# An antibody Fv against a DUF6888 protein

The starting design is an antibody Fv set against a DUF6888 domain-containing protein from Nostocales. Its VH loops cover the target's strands and an adjoining helix with largely hydrophobic contacts, while its VL loops meet a more polar patch alongside.

Target sequence: MEPTPEQKTVMYRICQQLTKMYTPIYLVTTDTRTGDLIIIAGEEIEASISPEGKVSYESTEAEF

Starting design: VH: QVQLVQSGAEVKKPGASVKVSCKASGYTFTKYDMHWVRQAPGQGLEWMGETIIIFDLITYNEKFKGKATMTRDTSTSTAYMELSSLRSEDTAVYYCTILPSPLLDDAYWGQGTLVTVSS VL: DIVMTQTPLSLSVTPGQPASISCRSSQSLKTPSREEELEWYLQKPGQSPKLLIYKVSNRASGVPDRFSGSGSGTGFTLKISRVEAEDVGVYYCFQSTHVQYTFGGGTKLEIK

Modelled complex:
Amino acid sequence: MEPTPEQKTVMYRICQQLTKMYTPIYLVTTDTRTGDLIIIAGEEIEASISPEGKVSYESTEAEF
Amino acid sequence: QVQLVQSGAEVKKPGASVKVSCKASGYTFTKYDMHWVRQAPGQGLEWMGETIIIFDLITYNEKFKGKATMTRDTSTSTAYMELSSLRSEDTAVYYCTILPSPLLDDAYWGQGTLVTVSS
Amino acid sequence: DIVMTQTPLSLSVTPGQPASISCRSSQSLKTPSREEELEWYLQKPGQSPKLLIYKVSNRASGVPDRFSGSGSGTGFTLKISRVEAEDVGVYYCFQSTHVQYTFGGGTKLEIK
Repeated sequence: MEPTPEQKTVMYRICQQLTKMYTPIYLVTTDTRTGDLIIIAGEEIEASISPEGKVSYESTEAEF
Repeated sequence: QVQLVQSGAEVKKPGASVKVSCKASGYTFTKYDMHWVRQAPGQGLEWMGETIIIFDLITYNEKFKGKATMTRDTSTSTAYMELSSLRSEDTAVYYCTILPSPLLDDAYWGQGTLVTVSS
Repeated sequence: DIVMTQTPLSLSVTPGQPASISCRSSQSLKTPSREEELEWYLQKPGQSPKLLIYKVSNRASGVPDRFSGSGSGTGFTLKISRVEAEDVGVYYCFQSTHVQYTFGGGTKLEIK
């Protein structure tokens, strides 16, 4: 499944920012059930990008 | 005790610019995204855009692209919104706000900043 | 862009009586990946808005249980079971399901 143009643009900008922060990127993949683009990085960043380009993110540690 | 404190009211002439600040405290600044909302006198609320603070990623309401520039400074825990080429219809109260998200089942609003544009 | 249409534009309610405010979206707020992100805010005179309801039906902290939200898809409702004087203000629905987030036009509640 190929990401949408919106997802590609947002993914590029998130990855640019993560590398400026010296934060390793561990996974970039598409969740085929939802169409979301998933990025796992750093100590507990999990970001999702919807097909429209909406970003949500979670951490298993609430504070850092 | 999340708190958002905005800069004071501004009076500007048409064609000028203004930069509204929003100082955040009581939480780690990169944890929550910052939204901007305007309210023209006697009018409703209008979403202007958001800054995803941790990623320095901005999504603008298309209506305000070219008018508004949203930035943030993580060293001072401050978000900014700059309005350019001011017109009388830009007269409004501008709010910074944190809205519900997967990380937050609540909302926090700044006190609002009145920007008045008059000749 | 998603248009959020609120009805009525205003209502005047005797204290103790129920009130109901409707919010309709021009597109469905259901998506495969996310819960419906529909919120209700109250802006009391001279104040910043305050959250009442998030994700359609969840009351925010400190919100009295006389407020309830319901709906799905394109139609959403805020109900106040017994209106009190402190409930005066303008109510806004807000969607953040679709990227160009939008408020409804507002519903003014007054006491008779």

The structures described here, and all gains, losses and neutral effects, are computational estimates rather than measurements. Numbering runs sequentially along each chain. Binder residues are labelled VH or VL, and unlabelled residues belong to the target. Each variant is built on and compared with the running best, initially the starting design.

## CDR-H1 and CDR-H2

The first variant combines VH Lys31→Leu with VH Phe55→Tyr. The lysine makes a backbone hydrogen bond to Tyr57 and rests against Ala62, and the phenylalanine lies on Ile14, Leu18 and Ala47. The variant shows greatly reduced predicted binding, and no reliable pose emerges. A hydroxyl may be costly on that nonpolar surface, but the two substitutions cannot be separated.

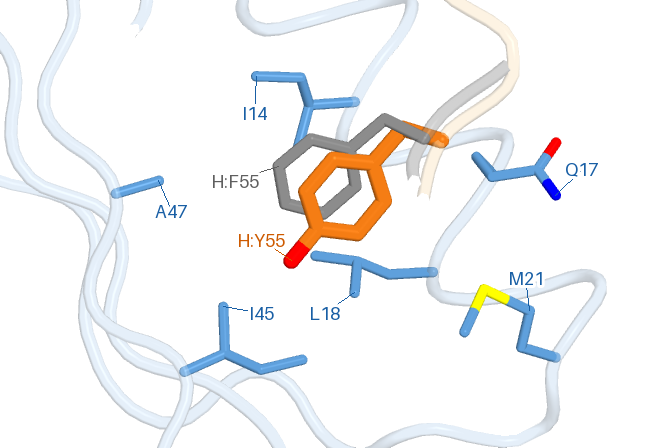
VH Phe55→Tyr, laid onto the earlier pose near Ile14, Leu18 and Ala47, with the old side chain gray, the new one orange and target residues blue. Only one of the repeated predictions is pictured each time, with dashes for its possible hydrogen bonds; the text counts only contacts that most of the models share.

VH Ile54→Ala shortens a side chain that leans on Tyr57. Introduced into the binder, it gives a predicted affinity that is severely compromised. The model no longer settles on a pose, which suggests that a methyl group is too small to support this hydrophobic contact.

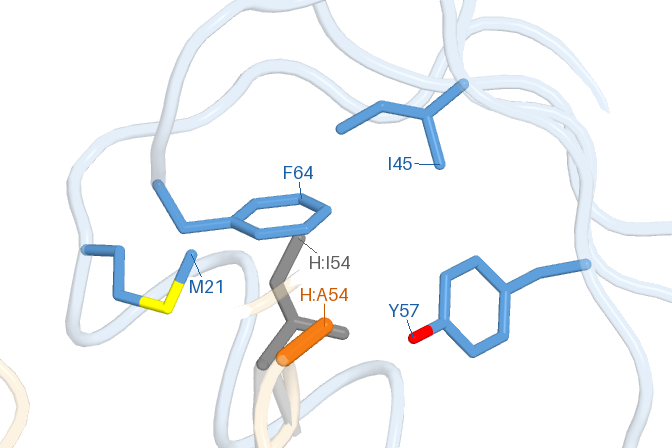
VH Ile54→Ala with Met21, Ile45, Tyr57 and Phe64.

VH Tyr32→Met and VH Leu57→Glu come together. The tyrosine only grazes Tyr57, while the leucine lies against Arg13. Modelled engagement of the target wanes. The methionine reaches Phe64, and the glutamate touches Val55 and forms a salt bridge with Arg13, but the pose shifts and VH Lys31 and VH Asp33 lose their hydrogen bonds to Tyr57. The new contacts apparently do not repay that loss, whichever substitution causes it.

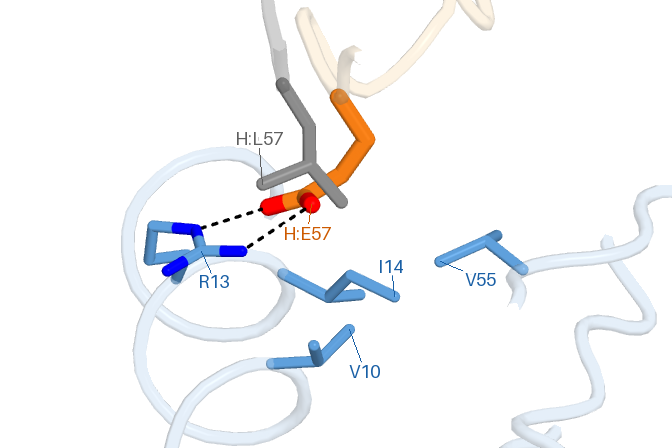
VH Leu57→Glu with Val10, Arg13, Ile14 and Val55.

## The strand from Lys54 to Glu58

VL Ser96→Glu alters a residue whose backbone hydrogen-bonds to Lys54. The variant shows essentially unchanged predicted binding and is not carried forward. The backbone bond remains and no salt bridge appears, so the added charge seems to go unused.

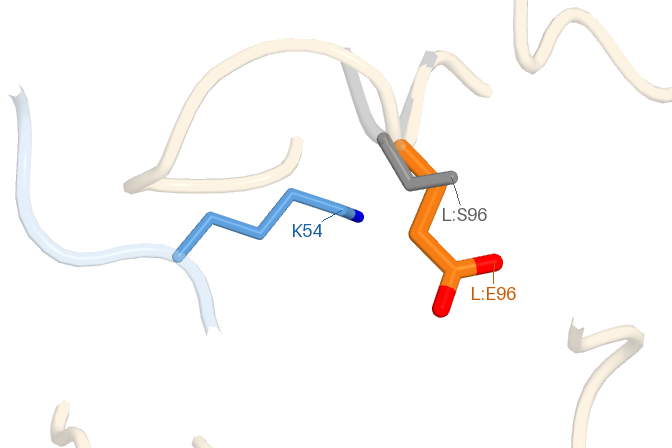
VL Ser96→Glu beside Lys54.

VH Ile54→Leu moves the branch point of a side chain resting on Tyr57. Computed affinity is improved, and this variant becomes the running best. Leucine keeps the contact, and neighbouring VH Phe55 now touches Tyr57 too. The pair may fit the ring a little better in this background.

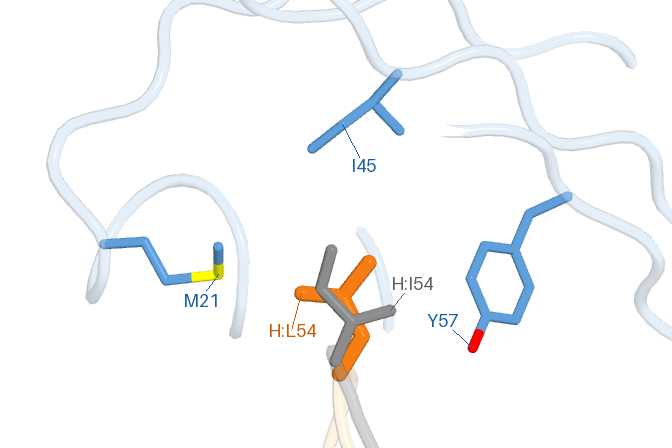
VH Ile54→Leu with Met21, Ile45 and Tyr57.

VH Pro102→Lys replaces a CDR-H3 residue that merely brushes Ser56 and Tyr57. Predicted engagement intensifies, and the lysine joins the running best. It lies against Ser56 and forms a salt bridge with Glu58. Elsewhere, VH Leu54 gains Phe64, while VH Lys31 loses a salt bridge to Glu63. The likely benefit is that a nearly idle position now offers a complementary charge.

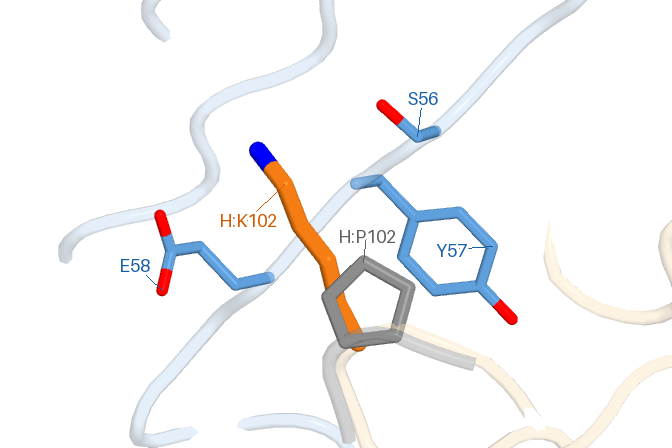
VH Pro102→Lys with Ser56, Tyr57 and Glu58.

## The helix face and the interface margins

VH Thr30→Gln is paired with VH Phe55→Asn. The threonine has only glancing contact with Tyr57 and Phe64, whereas the phenylalanine spans Ile14, Gln17, Leu18, Ala47 and Tyr57. The variant shows sharply reduced binding in the model, with no dependable pose. Trading a broad ring for a small amide is the more plausible cause, though the glutamine may contribute.

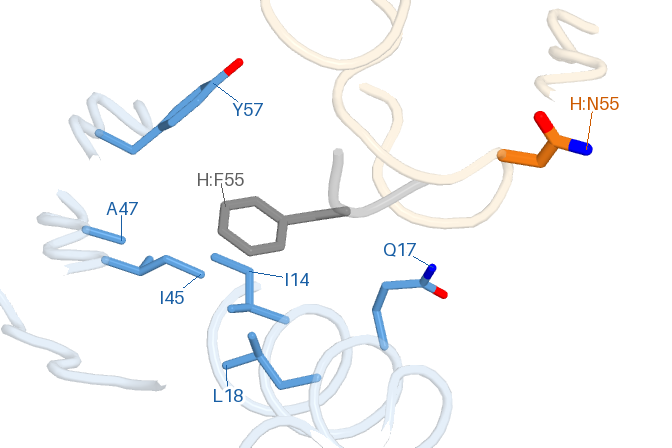
VH Phe55→Asn, laid onto the earlier pose near Ile14, Leu18, Ala47 and Tyr57.

VL Thr97→Ser removes a methyl group from a residue at the fringe of Lys54. Expected affinity is conserved, and the running best stands. Serine is equally peripheral, so the methyl probably adds little.

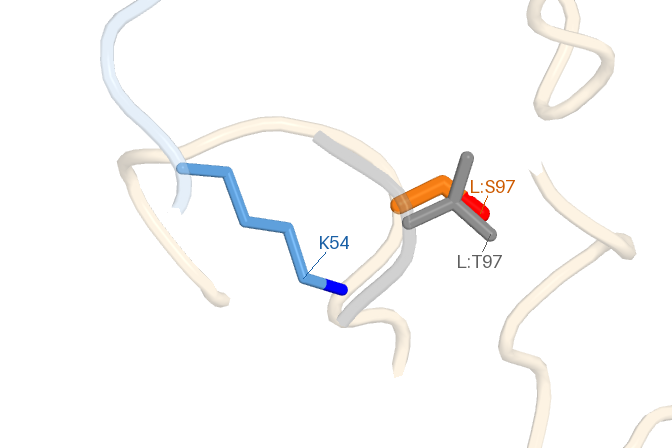
VL Thr97→Ser beside Lys54.

VH Asp56→Glu lengthens an acid that scarcely meets Gln17. Modelled engagement wanes steeply. The glutamate only skims Arg13, while VH Lys31 and VH Asp33 lose their hold on Tyr57. The aspartate's own target contacts do not explain so large an effect; it may help to shape CDR-H2.

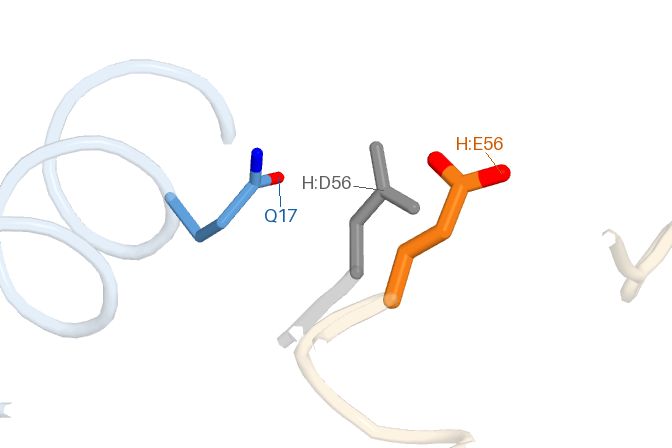
VH Asp56→Glu near Gln17.

VH Leu54→Ile restores the original residue where leucine now touches Tyr57 and Phe64. The variant shows about the same predicted binding, and leucine stays. Isoleucine retains only the Tyr57 contact. Leucine's earlier advantage therefore looks uncertain, or dependent on the surrounding sequence.

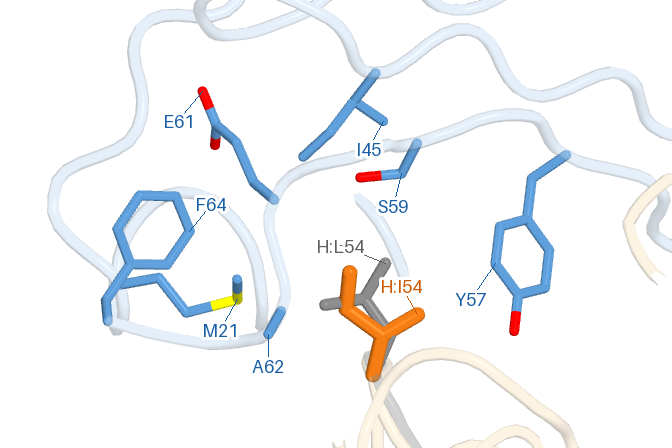
VH Leu54→Ile with Met21, Ile45, Tyr57 and Phe64.

## Polar and nonpolar patches

VL Arg34→Asn changes a CDR-L1 residue that forms a salt bridge with Asp36 and hydrogen bonds with Ser48 and Ser56. The resulting predicted affinity is compromised. Asparagine makes no lasting target contact, and across the interface VH contacts with Tyr57 and Ala47 lapse, although VH Leu54 gains Ile45. The short, neutral amide presumably lacks the reach and charge for this polar network.

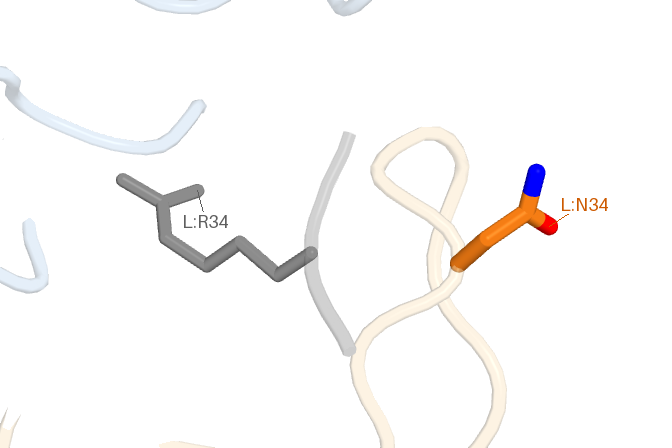
VL Arg34→Asn, with the old binder laid onto the new pose and no target residue close enough to be drawn.

VH Phe55→Lys, made alone, replaces the ring lying across Ile14, Gln17, Leu18, Ala47 and Tyr57. Computed engagement falls away drastically, leaving no trustworthy pose. A flexible, charged chain probably cannot cover this mostly hydrophobic surface, a reading consistent with both paired variants that add polarity here.

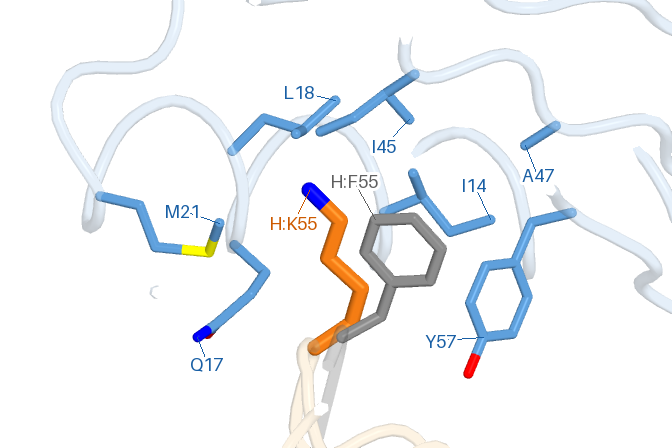
VH Phe55→Lys, laid onto the earlier pose near Ile14, Leu18, Ala47 and Tyr57.

VH Leu103→Met accompanies VL Tyr101→Glu. The leucine sits on Tyr57 and Glu58, and the tyrosine by now hardly touches Lys54. The variant shows improved predicted binding, and both substitutions enter the running best. Methionine extends the contact to Ser59, and glutamate forms a salt bridge with Lys54. VL His98 also gains a backbone hydrogen bond to Lys54 and VH Phe55 reaches Ile45, although VL Arg34 releases Ser56. Longer reach and charge pairing are both plausible benefits, and neither can be credited alone.

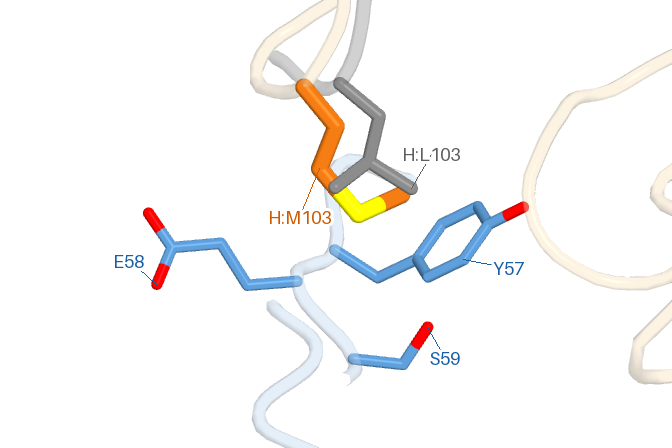
VH Leu103→Met with Tyr57, Glu58 and Ser59.

## Around Tyr57 and Lys54

VH Asp33→Trp exchanges a small acid that both touches Tyr57 and hydrogen-bonds to it. In the model, engagement wanes. Tryptophan lies against Val55 and Tyr57 without the hydrogen bond, and VH Phe55 gains Gln17 but slips off Ile45 and Ala47. The bulk seems to cost a specific polar contact while disturbing nearby packing.

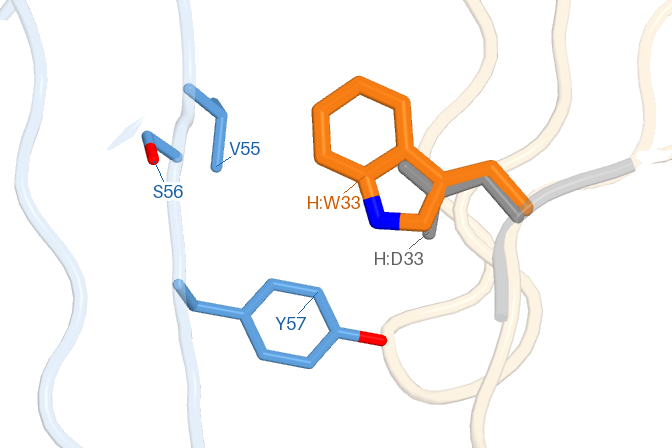
VH Asp33→Trp with Val55, Ser56 and Tyr57.

VH Leu54→Pro is combined with VL Arg34→Leu. The VH leucine covers Tyr57 and Phe64, while the arginine pairs with Asp36, hydrogen-bonds to Ser48 and the Lys54 backbone, and rests on Ser50. The variant shows much weaker predicted binding. Proline keeps both aromatic partners, but the new VL leucine only touches Lys54. Losing the arginine's network probably hurts, as it does with asparagine, and proline may add backbone strain.

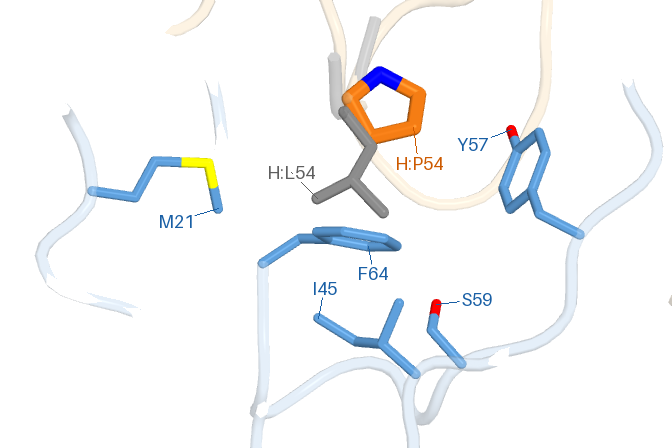
VH Leu54→Pro with Met21, Ile45, Tyr57 and Phe64.

VL Ser96→Gly strips the side chain from a residue bonded through its backbone to Lys54. Predicted affinity is conserved, and serine is retained. The bond survives with glycine as with glutamate, suggesting that the main chain does the work here.

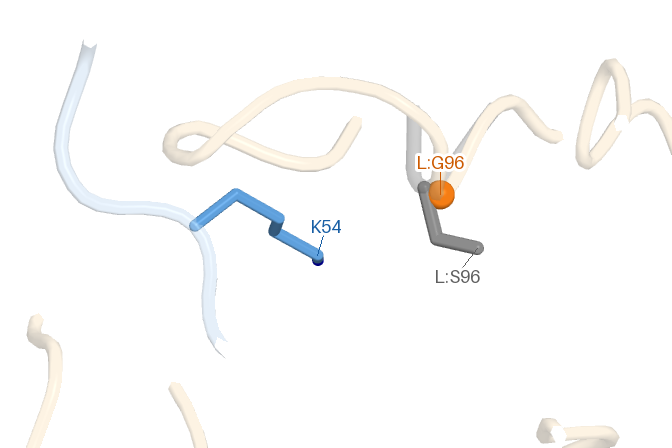
VL Ser96→Gly beside Lys54.

VH Leu54→Phe enlarges the side chain on Tyr57 and Phe64. Computed engagement persists about unchanged, so leucine remains. The ring additionally reaches Met21, Ile45 and Ser59, but VH Phe55 loses Ile45, and the backbone bonds from VH Lys31 to Tyr57 and from VL His98 to Lys54 disappear. Gains and losses appear to cancel.

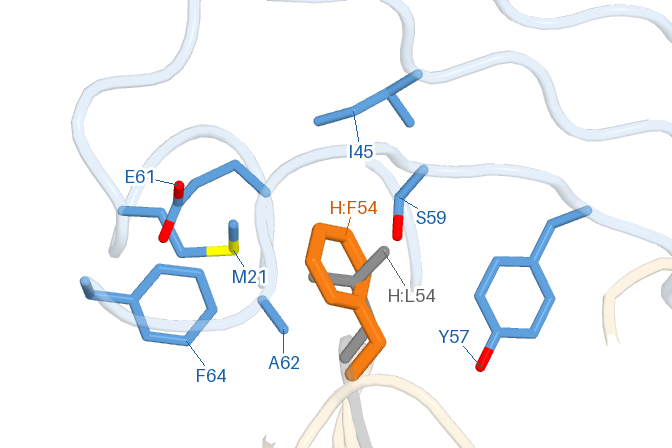
VH Leu54→Phe with Met21, Ile45, Tyr57, Ser59 and Phe64.

## What the target asks of a binder

The overall best design carries VH Ile54→Leu, VH Pro102→Lys, VH Leu103→Met and VL Tyr101→Glu. It is predicted to bind far better than the starting design, with a confidently modelled interface.

Final design: VH: QVQLVQSGAEVKKPGASVKVSCKASGYTFTKYDMHWVRQAPGQGLEWMGETIILFDLITYNEKFKGKATMTRDTSTSTAYMELSSLRSEDTAVYYCTILPSKMLDDAYWGQGTLVTVSS VL: DIVMTQTPLSLSVTPGQPASISCRSSQSLKTPSREEELEWYLQKPGQSPKLLIYKVSNRASGVPDRFSGSGSGTGFTLKISRVEAEDVGVYYCFQSTHVQETFGGGTKLEIK

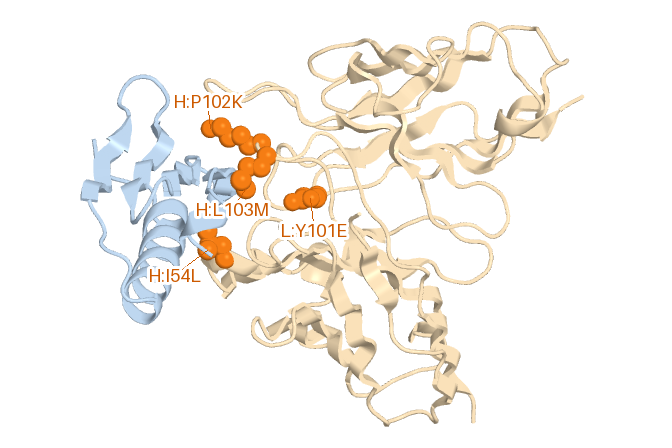
The whole final complex, with the target pale blue, the binder pale orange and the side chains that differ from the start as orange spheres.

The predictions favor a hydrophobic centre. Phenylalanine at VH 55 covers Ile14, Leu18, Ile45, Ala47 and Tyr57, and VH 54 needs a sizeable nonpolar side chain, with leucine, isoleucine and phenylalanine all serving. Tyr57 is the hub, touched also by VH Ile52 and VH Met103 and hydrogen-bonded by VH Asp33 and the backbone of VH Lys31.

Around that centre, they favor complementary charges: VL Arg34 against Asp36, VH Lys102 against Glu58 and VL Glu101 against Lys54, the last tested only together with VH Met103. VL 96 and VL 97 tolerate the changes tried but offer no gain.

The models argue against polar residues at VH 55, alanine at VH 54, tryptophan at VH 33, lengthening VH Asp56 and removing VL Arg34. Even a new salt bridge or a broader contact brings no predicted benefit in the variants that give up hydrogen bonds to Tyr57.